# Interface mutations in a minibinder against a bacterial nucleotidyltransferase

The target was a bacterial protein of the nucleotidyltransferase family. Its site combined a loop with a helix and adjoining residues from much later in the chain.

Target sequence: MDGNDDLKQYSRIPTIEDLVELCRNLNAHQVRYVVVGGFAVIHSGYIRATADIDLLVEDSSENIERLKKALAYLPDGEVDQIADTDFLRYQVVRVAGEITVDLLARAGDVTFPAAKDQIQYETIGGVAIPYLKPSVLIQTKSGIRPKDIQDRIFLQKLIDQNKDYSK

Starting binder, 77 residues: NIVKKMLNYKEENFPELLKYLPNSKEELKEFAKEYLEDFKEDVKYYIPYATEETKEFAKRVYEKMKEIFKEKIEKLQ

Computed backbone of the complex, before any changes:
Amino acid sequence: MDGNDDLKQYSRIPTIEDLVELCRNLNAHQVRYVVVGGFAVIHSGYIRATADIDLLVEDSSENIERLKKALAYLPDGEVDQIADTDFLRYQVVRVAGEITVDLLARAGDVTFPAAKDQIQYETIGGVAIPYLKPSVLIQTKSGIRPKDIQDRIFLQKLIDQNKDYSK
Amino acid sequence: NIVKKMLNYKEENFPELLKYLPNSKEELKEFAKEYLEDFKEDVKYYIPYATEETKEFAKRVYEKMKEIFKEKIEKLQ
């Protein structure tokens, strides 16, 4: 979370349409990213709510500049405050506008460069959306919260069933 | 129905979740609280797609899990 928590705005729960619009903008600016977190687990077939959109991003200065341009369409303009060094200082760089988008240079022990050859794409609404396959996605779920454990239980079942493709 | 699928999954995998419970009474209370809050948020998010029968099923599943957590917490010293 970057910046001041004194913001009075309330983020709503993101929809699949929000994810598609976000990825449309990211793709148009050639951002290097992959969807992780709740939407990636939902994409794998585990039905649950998620409060934000989580993106694993390459933390190069070039990619961060592209990312900032791609996110400019989000209401509130707070994207300009993202600094290259924020990804070195914070585990999560949060863009909290109408919806919340969390940016990570590392999810668990997984970085974008380590994961880039394990990305699978699904086209939704004409937009190619990059996801991690279950065997890599599970490595991003290292927490001890109930939802993290449940996500891992689901993903492990897919891996055990040799369904390491999105489904 | 997507809500029904969600609830069936939660019920089917709950016994596996129980294998990972914390051993501390305080930690288990927090774990249970967080689980039950997550459950309610999932239901709330999907409730516009739920039939009345599915809403009643959600209540039964919620109460069953709540009772299981209560029993587990009471067994810890």
């Amino acid at each position: 979370m970057d910046g001041n928590d004194d913001l009075k705005q309330y983020s709503r729960i993101p929809t699949i349409e929000d994810l598609v619009e976000l990825c449309r903008n990211l793709n148009a600016h050639q951002v290097r990213y992959v969807v992780v977190g709740g939407f990636a687990v939902i994409h794998s077939g585990y039905i649950r709510a998620t409060a934000d959109i989580d993106l694993l991003v390459e933390d190069s200065s070039e990619n961060i500049e592209r990312l900032k341009k791609a996110l400019a369409y989000l209401p509130d303009g707070e994207v300009d405050q993202i600094a290259d060094t924020d990804f070195l200082r914070y585990q999560v760089v949060r863009v909290a506008g109408e919806i919340t988008v969390d940016l990570l240079a590392r999810a668990g022990d997984v970085t974008f460069p380590a994961a880039k050859d394990q990305i699978q794409y699904e086209t939704i609404g004409g937009v190619a959306i990059p996801y991690l396959k279950p065997s890599v996605l599970i490595q991003t779920k290292s927490g001890i919260r109930p939802k993290d454990i449940q996500d891992r239980i689901f993903l492990q079942k897919l891996i055990d069933q040799n369904k390491d493709y999105s489904k | 129905n997507i809500v029904k699928k969600m609830l069936n999954y939660k019920e089917e995998n709950f016994p596996e979740l129980l294998k990972y419970l914390p051993n501390s009474k305080e930690e288990l209370k927090e774990f249970a609280k967080e689980y039950l809050e997550d459950f309610k948020e999932d239901v709330k998010y999907y409730i516009p797609y739920a039939t009345e029968e599915t809403k009643e099923f959600a209540k039964r599943v919620y109460e069953k899990m709540k009772e299981i957590f209560k029993e587990k917490i009471e067994k810890l010293q």

All structures were computed, and whether a mutation strengthened, weakened or preserved binding was likewise predicted rather than measured. Each round mutated the template, meaning the best design so far, and was compared with it. Residues belong to the binder unless assigned to the target.

## The contact faces of binder helices 1 and 2

Round 1 evaluated p.Tyr9Val, p.Tyr20Ser, p.Phe31Leu and p.Tyr45Ile. Tyr9 had rested on target Tyr46 and Phe154, Tyr20 and Phe31 on target Ile149, and Tyr45 on target Ile13 and Ala49. This binder was predicted to bind far more weakly than the template. It could not be placed reliably, but shrinking four aromatic side chains probably removed much nonpolar contact surface.

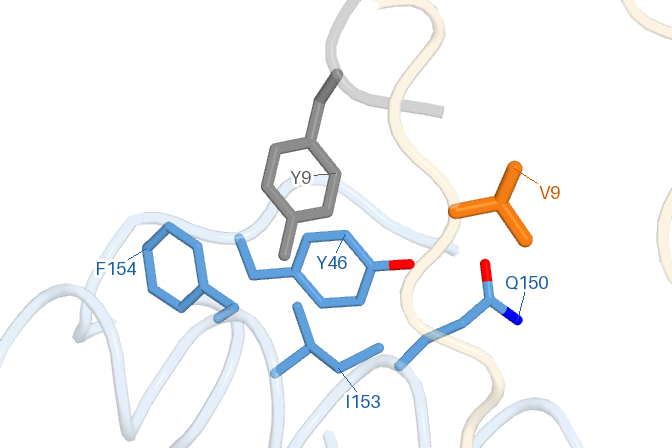
p.Tyr9Val is overlaid on the template's pose, with the old side chain gray, the new one orange, and target Tyr46 and Phe154 blue. The close-ups each come from a single predicted structure, whose polar contacts are dashed; the text counts only contacts that most of the models share.

Round 2 introduced p.Glu16Lys, p.Tyr20Ile and p.Tyr45His, at positions touching target Ile153, Ile149, and Ile13 with Ala49, respectively. Carrying these, the binder was expected to attach much less firmly. Its pose shifted, Lys16 and Asn13 lost target Ile153, and His45 kept only target Ala49, suggesting a looser hold on both helix and loop.

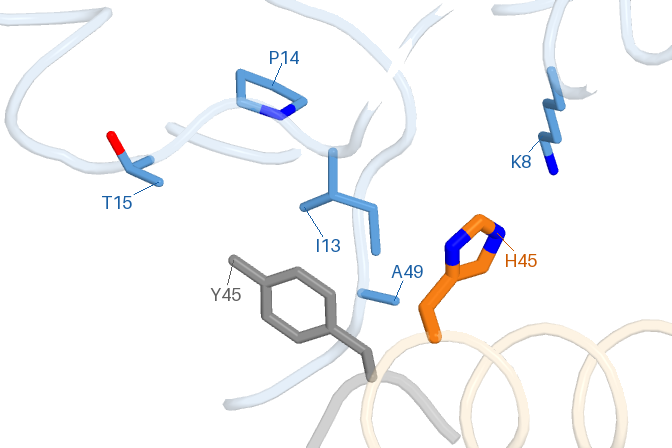
p.Tyr45His is shown with target Ile13 and Ala49.

Round 3 combined p.Glu16Ser, p.Glu34Trp, p.Glu41Ile and p.Tyr46Trp. Glu16 had touched target Ile153, Glu34 target Arg145 and Pro146, and Glu41, marginally, target Ala49; binder Tyr46 had hydrogen-bonded to the backbone of target Arg48. The mutations sharply lowered predicted affinity. No dependable complex emerged, although losing the tyrosine hydroxyl may have contributed.

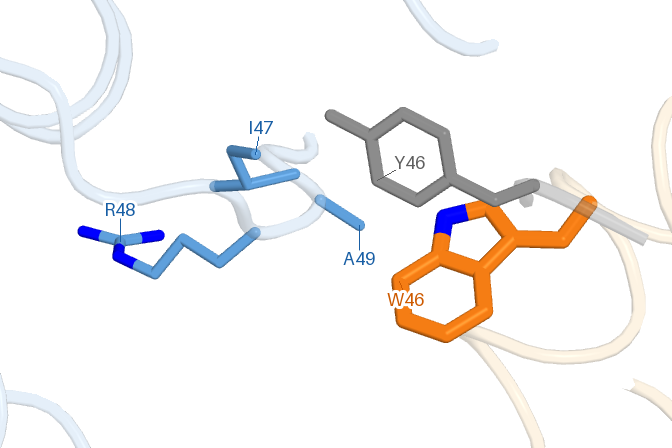
p.Tyr46Trp is overlaid on the template's pose beside target Ile47, Arg48 and Ala49.

## The target loop around Ile47

Round 4 made p.Met6Leu, p.Tyr9Ile and p.Asp42Tyr. Met6 had contacted target Ile47, Tyr9 target Tyr46 and Phe154, and Asp42 target Arg48 and the backbone of target Ala49. Modelled affinity stood far below that of the template. The binding geometry was uncertain; a bulky tyrosine plausibly could not reproduce the short aspartate's backbone hydrogen bond.

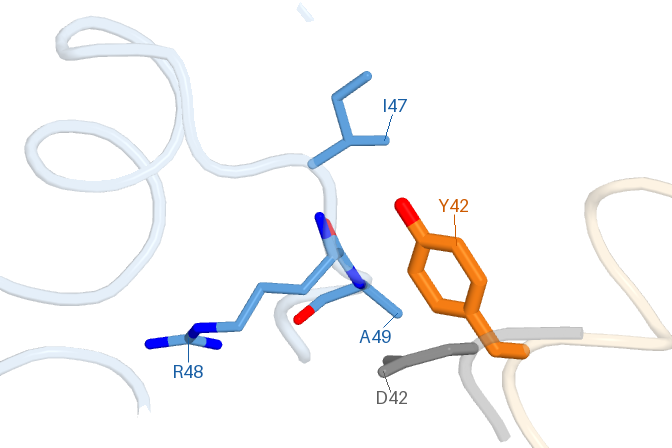
p.Asp42Tyr is superimposed on the template's pose near target Ile47, Arg48 and Ala49.

Round 5 brought together p.Met6Leu, p.Tyr9Gln and p.Tyr45Asn. Met6 had lain against target Ile47, Tyr9 against target Tyr46 and Phe154, and Tyr45 against target Ile13 and Ala49. These substitutions enhanced predicted affinity, and the variant became the template. Leu6 retained target Ile47 and Asn45 retained target Ala49, while Gln9 touched target Tyr46 and Ile47 and hydrogen-bonded to the latter's backbone. An amide can both donate and accept hydrogen bonds, which suits an exposed loop backbone and may explain the gain, although no mutation was tested alone.

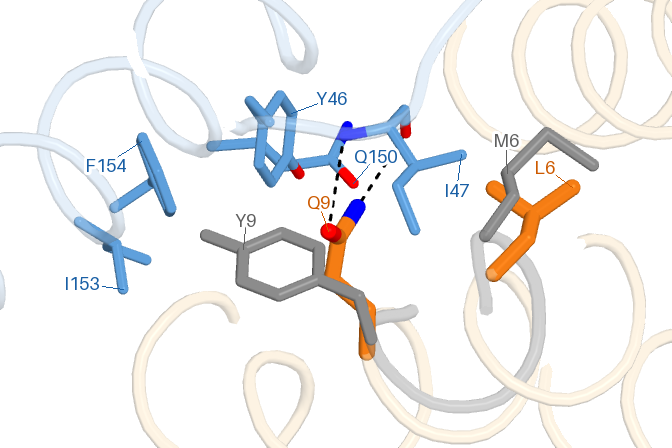
p.Tyr9Gln and p.Met6Leu are shown with target Tyr46, Ile47 and Phe154.

Round 6 applied p.Ile2Met, p.Gln9Glu and p.Asp42Ile. Ile2 had touched target Ile47, while Gln9 and Asp42 had bonded to the target backbone at Ile47 and Ala49. The computed effect on binding was strongly detrimental. Met2 kept its contact, but both hydrogen bonds disappeared, as did that between binder Tyr46 and target Arg48. New contacts with target Gln150 and Phe154 apparently could not compensate.

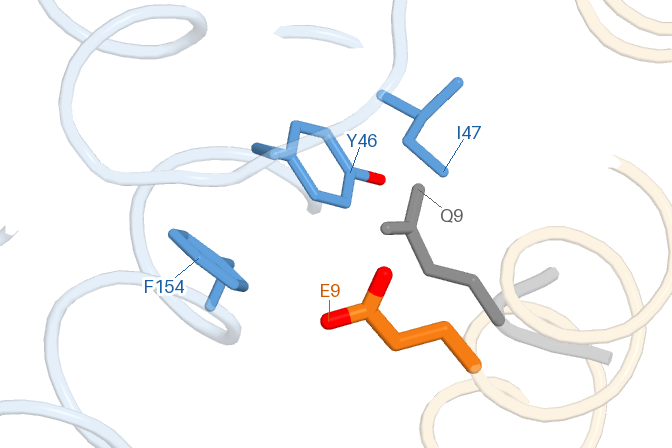
p.Gln9Glu is shown with target Tyr46, Ile47 and Phe154.

Round 7 evaluated p.Lys5Glu, p.Lys10Arg, p.Asn13Ile and p.Ile68Thr. The lysines had only grazed target Ile47 and Gln150, Asn13 had touched target Ile153 and hydrogen-bonded to target Lys157, and Ile68, in helix 3, had no persistent contact. This binder was predicted to bind more strongly than the template and replaced it. Glu5 met target Ile47, Arg10 hydrogen-bonded to target Tyr46 and the backbone of target Ile47, and Gln9 gained a backbone bond to target Gly45. Binder Ile13 settled among target Tyr46, Ile153 and Phe154, a nonpolar patch suited to a branched hydrocarbon. Both the added hydrogen bonds and this packing probably helped.

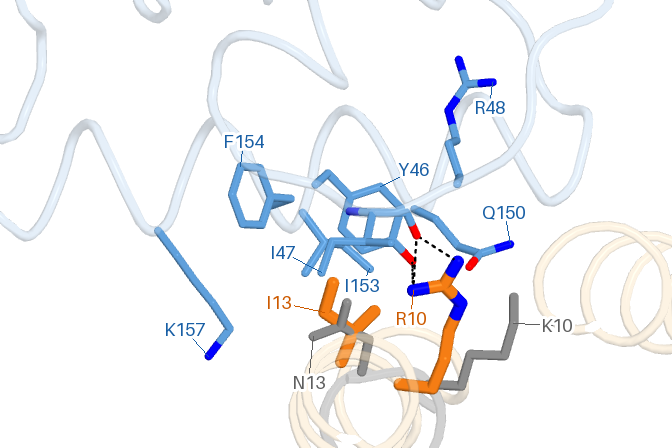
p.Asn13Ile and p.Lys10Arg are shown with target Tyr46, Ile47, Ile153 and Phe154.

## The target helix around Pro146 and Ile149

Round 8 introduced p.Glu16Leu, p.Phe31Lys, p.Glu34Lys and p.Asp42Leu. Glu16 had touched target Ile153, Phe31 had covered target Pro146 and Ile149, Glu34 had formed a salt bridge with target Arg145, and Asp42 had adjoined target Arg48. Carrying these mutations, the binder was expected to attach far less firmly. Its position was unresolved, but removing acids and adding lysines near target arginines was probably electrostatically unfavorable.

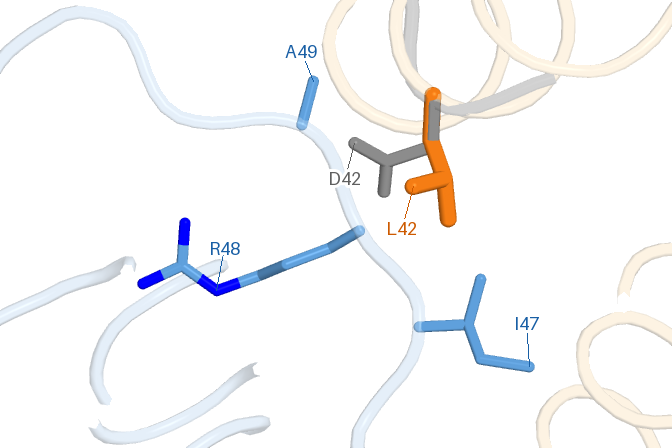
p.Asp42Leu is overlaid on the template's pose beside target Ile47, Arg48 and Ala49.

Round 9 combined p.Tyr20Glu, p.Tyr35Phe, p.Arg60Glu and p.Glu67Asn. Tyr20 had contacted target Ile149 and Ile153, and Tyr35 target Pro146 and Gln150; the two helix 3 residues had no lasting target partners. The mutations left predicted affinity about unchanged, and the template was retained. Phe35 preserved both contacts and Glu20 still reached target Ile149, suggesting that neither the hydroxyl at 35 nor the ring at 20 was essential.

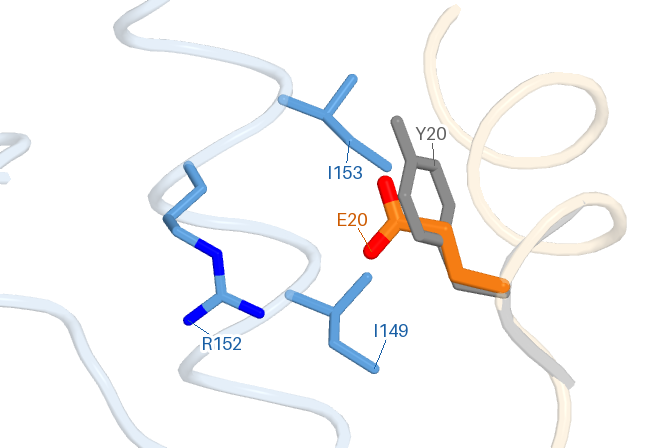
p.Tyr20Glu is shown with target Ile149, Arg152 and Ile153.

Round 10 made p.Glu5Lys, p.Gln9Glu, p.Tyr20Trp and p.Tyr35Arg. Glu5 had touched target Ile47, Gln9 had bonded to target Gly45 and Ile47, and both tyrosines had leaned on the target helix. Computed affinity stood far below the template's. Glu9 kept the bond to target Ile47 but lost target Gly45, perhaps because a carboxylate cannot donate a hydrogen bond. Arg35 bonded to target Gln150, while nearby Phe31 and Glu34 lost packing against the target helix.

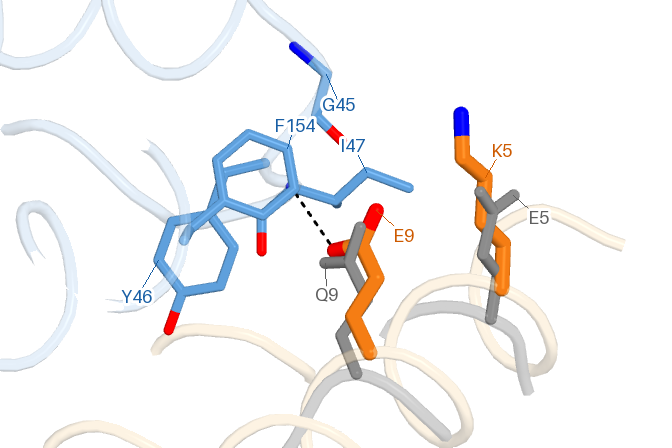
p.Gln9Glu and p.Glu5Lys are shown with target Gly45, Tyr46 and Ile47.

Round 11 applied p.Glu5Lys, p.Leu6Trp, p.Phe31Tyr and p.Asn45Tyr. Glu5 and Leu6 had met target Ile47, Phe31 target Pro146 and Ile149, and Asn45 target Ala49. These substitutions reduced predicted affinity. Lys5 only brushed target Ile47, but the other contacts persisted and Tyr45 regained target Ile13, so the contacts did not clearly explain the decline.

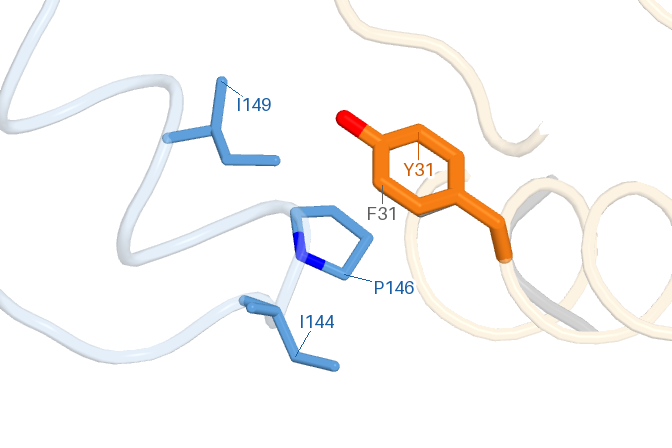
p.Phe31Tyr is shown with target Ile144, Pro146 and Ile149.

## Binder helix 2 beside target Arg48 and Ala49

Round 12 comprised p.Leu6Lys, p.Glu41Leu and p.Asp42Ala. Leu6 had rested on target Ile47, Glu41 had skimmed target Ala49, and Asp42 had bonded to that alanine's backbone. The modelled effect on binding was detrimental. The binder shifted, with Lys6 reaching target Gly45 and Leu41 target Ile13 and Ala49. Backbone bonds to target Ala49 and Gly45 were lost, which may have outweighed the added packing.

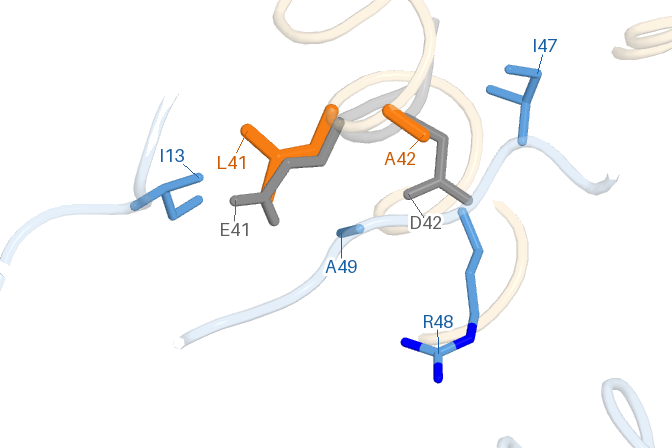
p.Asp42Ala and p.Glu41Leu are shown near target Ile13, Arg48 and Ala49, with the template overlaid on the new pose.

Round 13 evaluated p.Glu12Tyr, p.Phe31Val, p.Asp42Met and p.Tyr46Thr. Glu12 had scarcely reached target Lys157, Phe31 had covered target Pro146 and Ile149, and binder Asp42 and Tyr46 had bonded to the target loop's backbone. This binder was predicted to bind far more weakly than the template. Tyr12 lay against the target helix and Met42 against the loop, but Val31 lost target Ile149 and Thr46 made no stable contact. Losing the backbone bonds from helix 2 was a likely contributor.

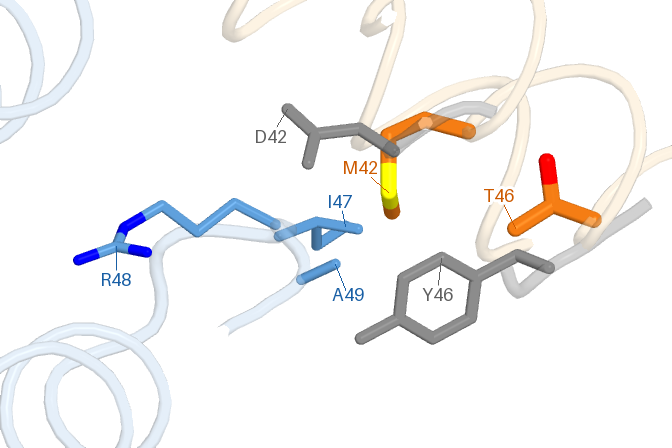
p.Asp42Met and p.Tyr46Thr are shown with target Ile47, Arg48 and Ala49.

## Binder helix 1 between the target loop and helix

Round 14 introduced p.Gln9Leu, p.Phe31Met and p.Glu34Ile. Gln9 had bonded to target Gly45 and Ile47, Phe31 had touched target Pro146 and Ile149, and Glu34 had paired with target Arg145. Carrying these, the binder was expected to attach less firmly. Leu9 contacted target Tyr46, Ile47 and Phe154, while Met31 and Ile34 held only target Pro146. Nonpolar contact seemingly did not replace the hydrogen bonds and salt bridge.

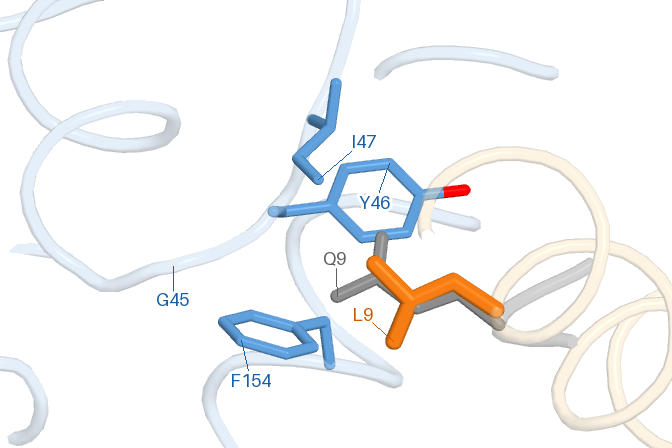
p.Gln9Leu is shown with target Gly45, Tyr46, Ile47 and Phe154.

Round 15 combined p.Gln9Tyr, p.Tyr35Glu and p.Asp38Leu. Gln9 had engaged the target loop and Tyr35 target Pro146 and Gln150, while Asp38 had grazed target Pro146 and Lys147. The mutations greatly lowered computed affinity. Glu35 bonded to target Gln150 and Leu38 touched target Lys147, but Tyr9 made no backbone bonds, and Arg10 left the loop for target Gln150. The restored ring may have displaced its arginine neighbor.

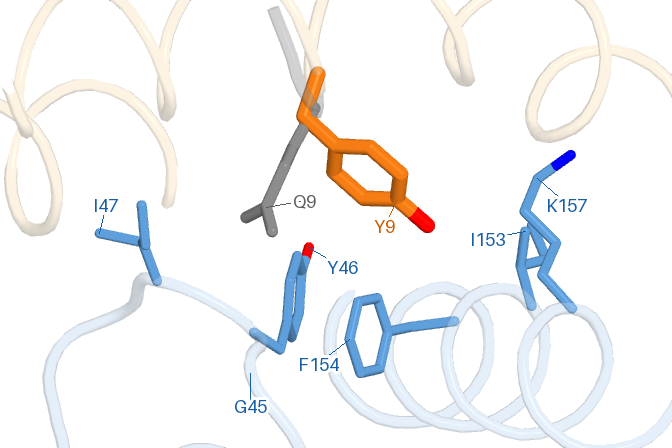
p.Gln9Tyr is shown with target Gly45, Tyr46, Ile47 and Phe154.

Round 16 made p.Ile13Arg, p.Glu16Phe and p.Glu34Gln. Binder Ile13 had occupied the patch of target Tyr46, Ile153 and Phe154, Glu16 had touched target Ile153, and Glu34 had paired with target Arg145. Predicted affinity stood far below that of the template. Phe16 kept target Ile153, but Arg13 and Leu17 lost it; the salt bridge and Arg10's bond to target Tyr46 also vanished. A long, charged side chain probably fitted the patch poorly, though its share of the loss was unresolved.

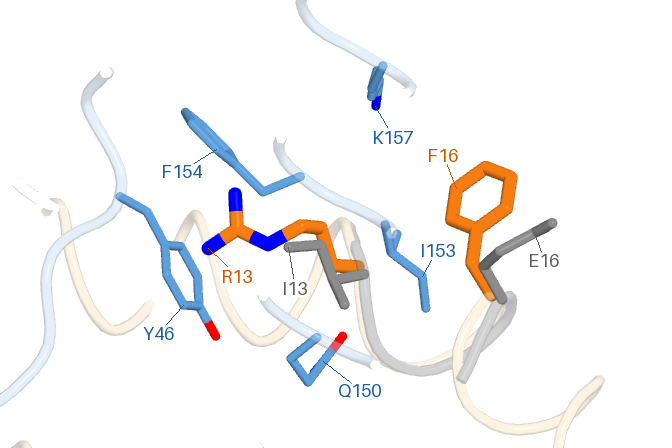
p.Ile13Arg and p.Glu16Phe are shown with target Tyr46, Ile153 and Phe154.

Round 17 applied p.Arg10Leu, p.Glu12Asp, p.Phe31Tyr and p.Asp42Ile. Arg10 and Asp42 had hydrogen-bonded to the target loop, Glu12 had brushed target Lys157, and Phe31 had covered target Pro146 and Ile149. These substitutions severely reduced modelled affinity. No trustworthy pose resulted, but leucine and isoleucine side chains cannot hydrogen-bond, so both loop anchors were presumably lost.

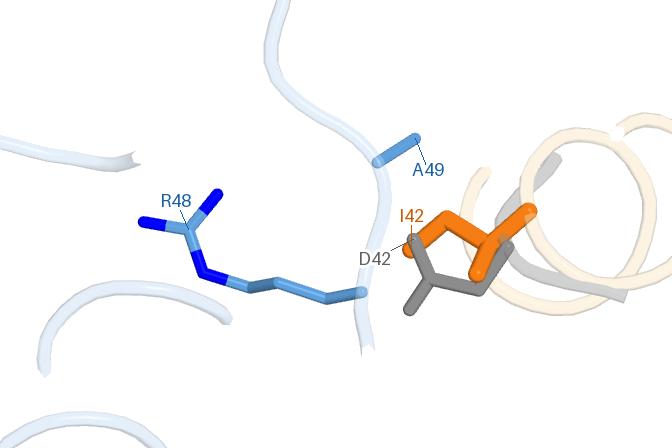
p.Asp42Ile is superimposed on the template's pose near target Arg48 and Ala49.

Round 18 comprised p.Glu12Asp, p.Glu41Leu and p.Asn45Ser. The glutamates had lightly touched target Lys157 and Ala49, respectively, and Asn45 had rested on that alanine. The predicted effect on binding was about neutral, and the template was kept. Asp12 formed a salt bridge with target Lys157, and Leu41 met target Ala49 as Ser45 drew back. These peripheral changes may have been minor or offset one another.

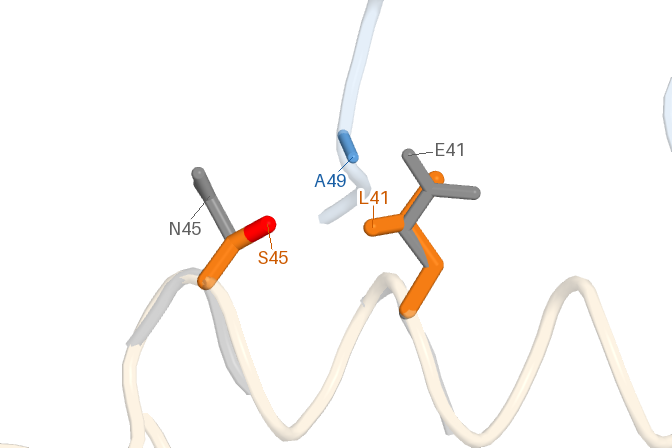
p.Asn45Ser and p.Glu41Leu are shown with target Ala49.

## The interface as a whole

The best design came from round 7 and was predicted to bind far better than the starting binder, with a confidently modelled interface. It carried p.Met6Leu, p.Tyr9Gln and p.Tyr45Asn from round 5, plus p.Lys5Glu, p.Lys10Arg, p.Asn13Ile and p.Ile68Thr.

Final sequence: NIVKELLNQREEIFPELLKYLPNSKEELKEFAKEYLEDFKEDVKNYIPYATEETKEFAKRVYEKMKETFKEKIEKLQ

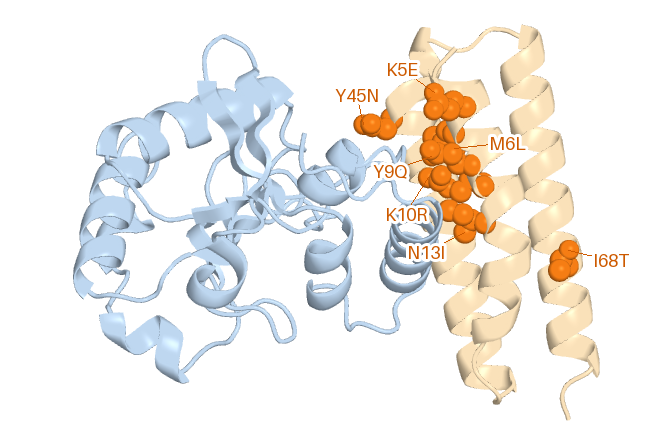
The final complex shows the target in pale blue and the binder in pale orange, with side chains differing from the start as orange spheres.

Because mutations always came in groups, preferences at single positions remained inferences. At the target loop, the predictions favored side chains that hydrogen-bonded to its backbone: Gln9, Arg10, Asp42 and binder Tyr46, with nonpolar Ile2 and Leu6 covering target Ile47. Along the target helix, they favored aliphatic residues at binder positions 13 and 17, phenylalanine at 31, an aromatic ring at 35, and glutamate at 34 opposite target Arg145. Binder positions 12, 20, 41 and 45 tolerated some change.

The predictions argued against replacing Asp42, Phe31, Glu34 or Glu16, since every variant that did so fared worse. They also disfavored charge at binder positions 13 and 35, an acidic or nonpolar residue in place of Gln9, and generally any exchange of hydrogen bonds to the target loop for extra hydrophobic bulk.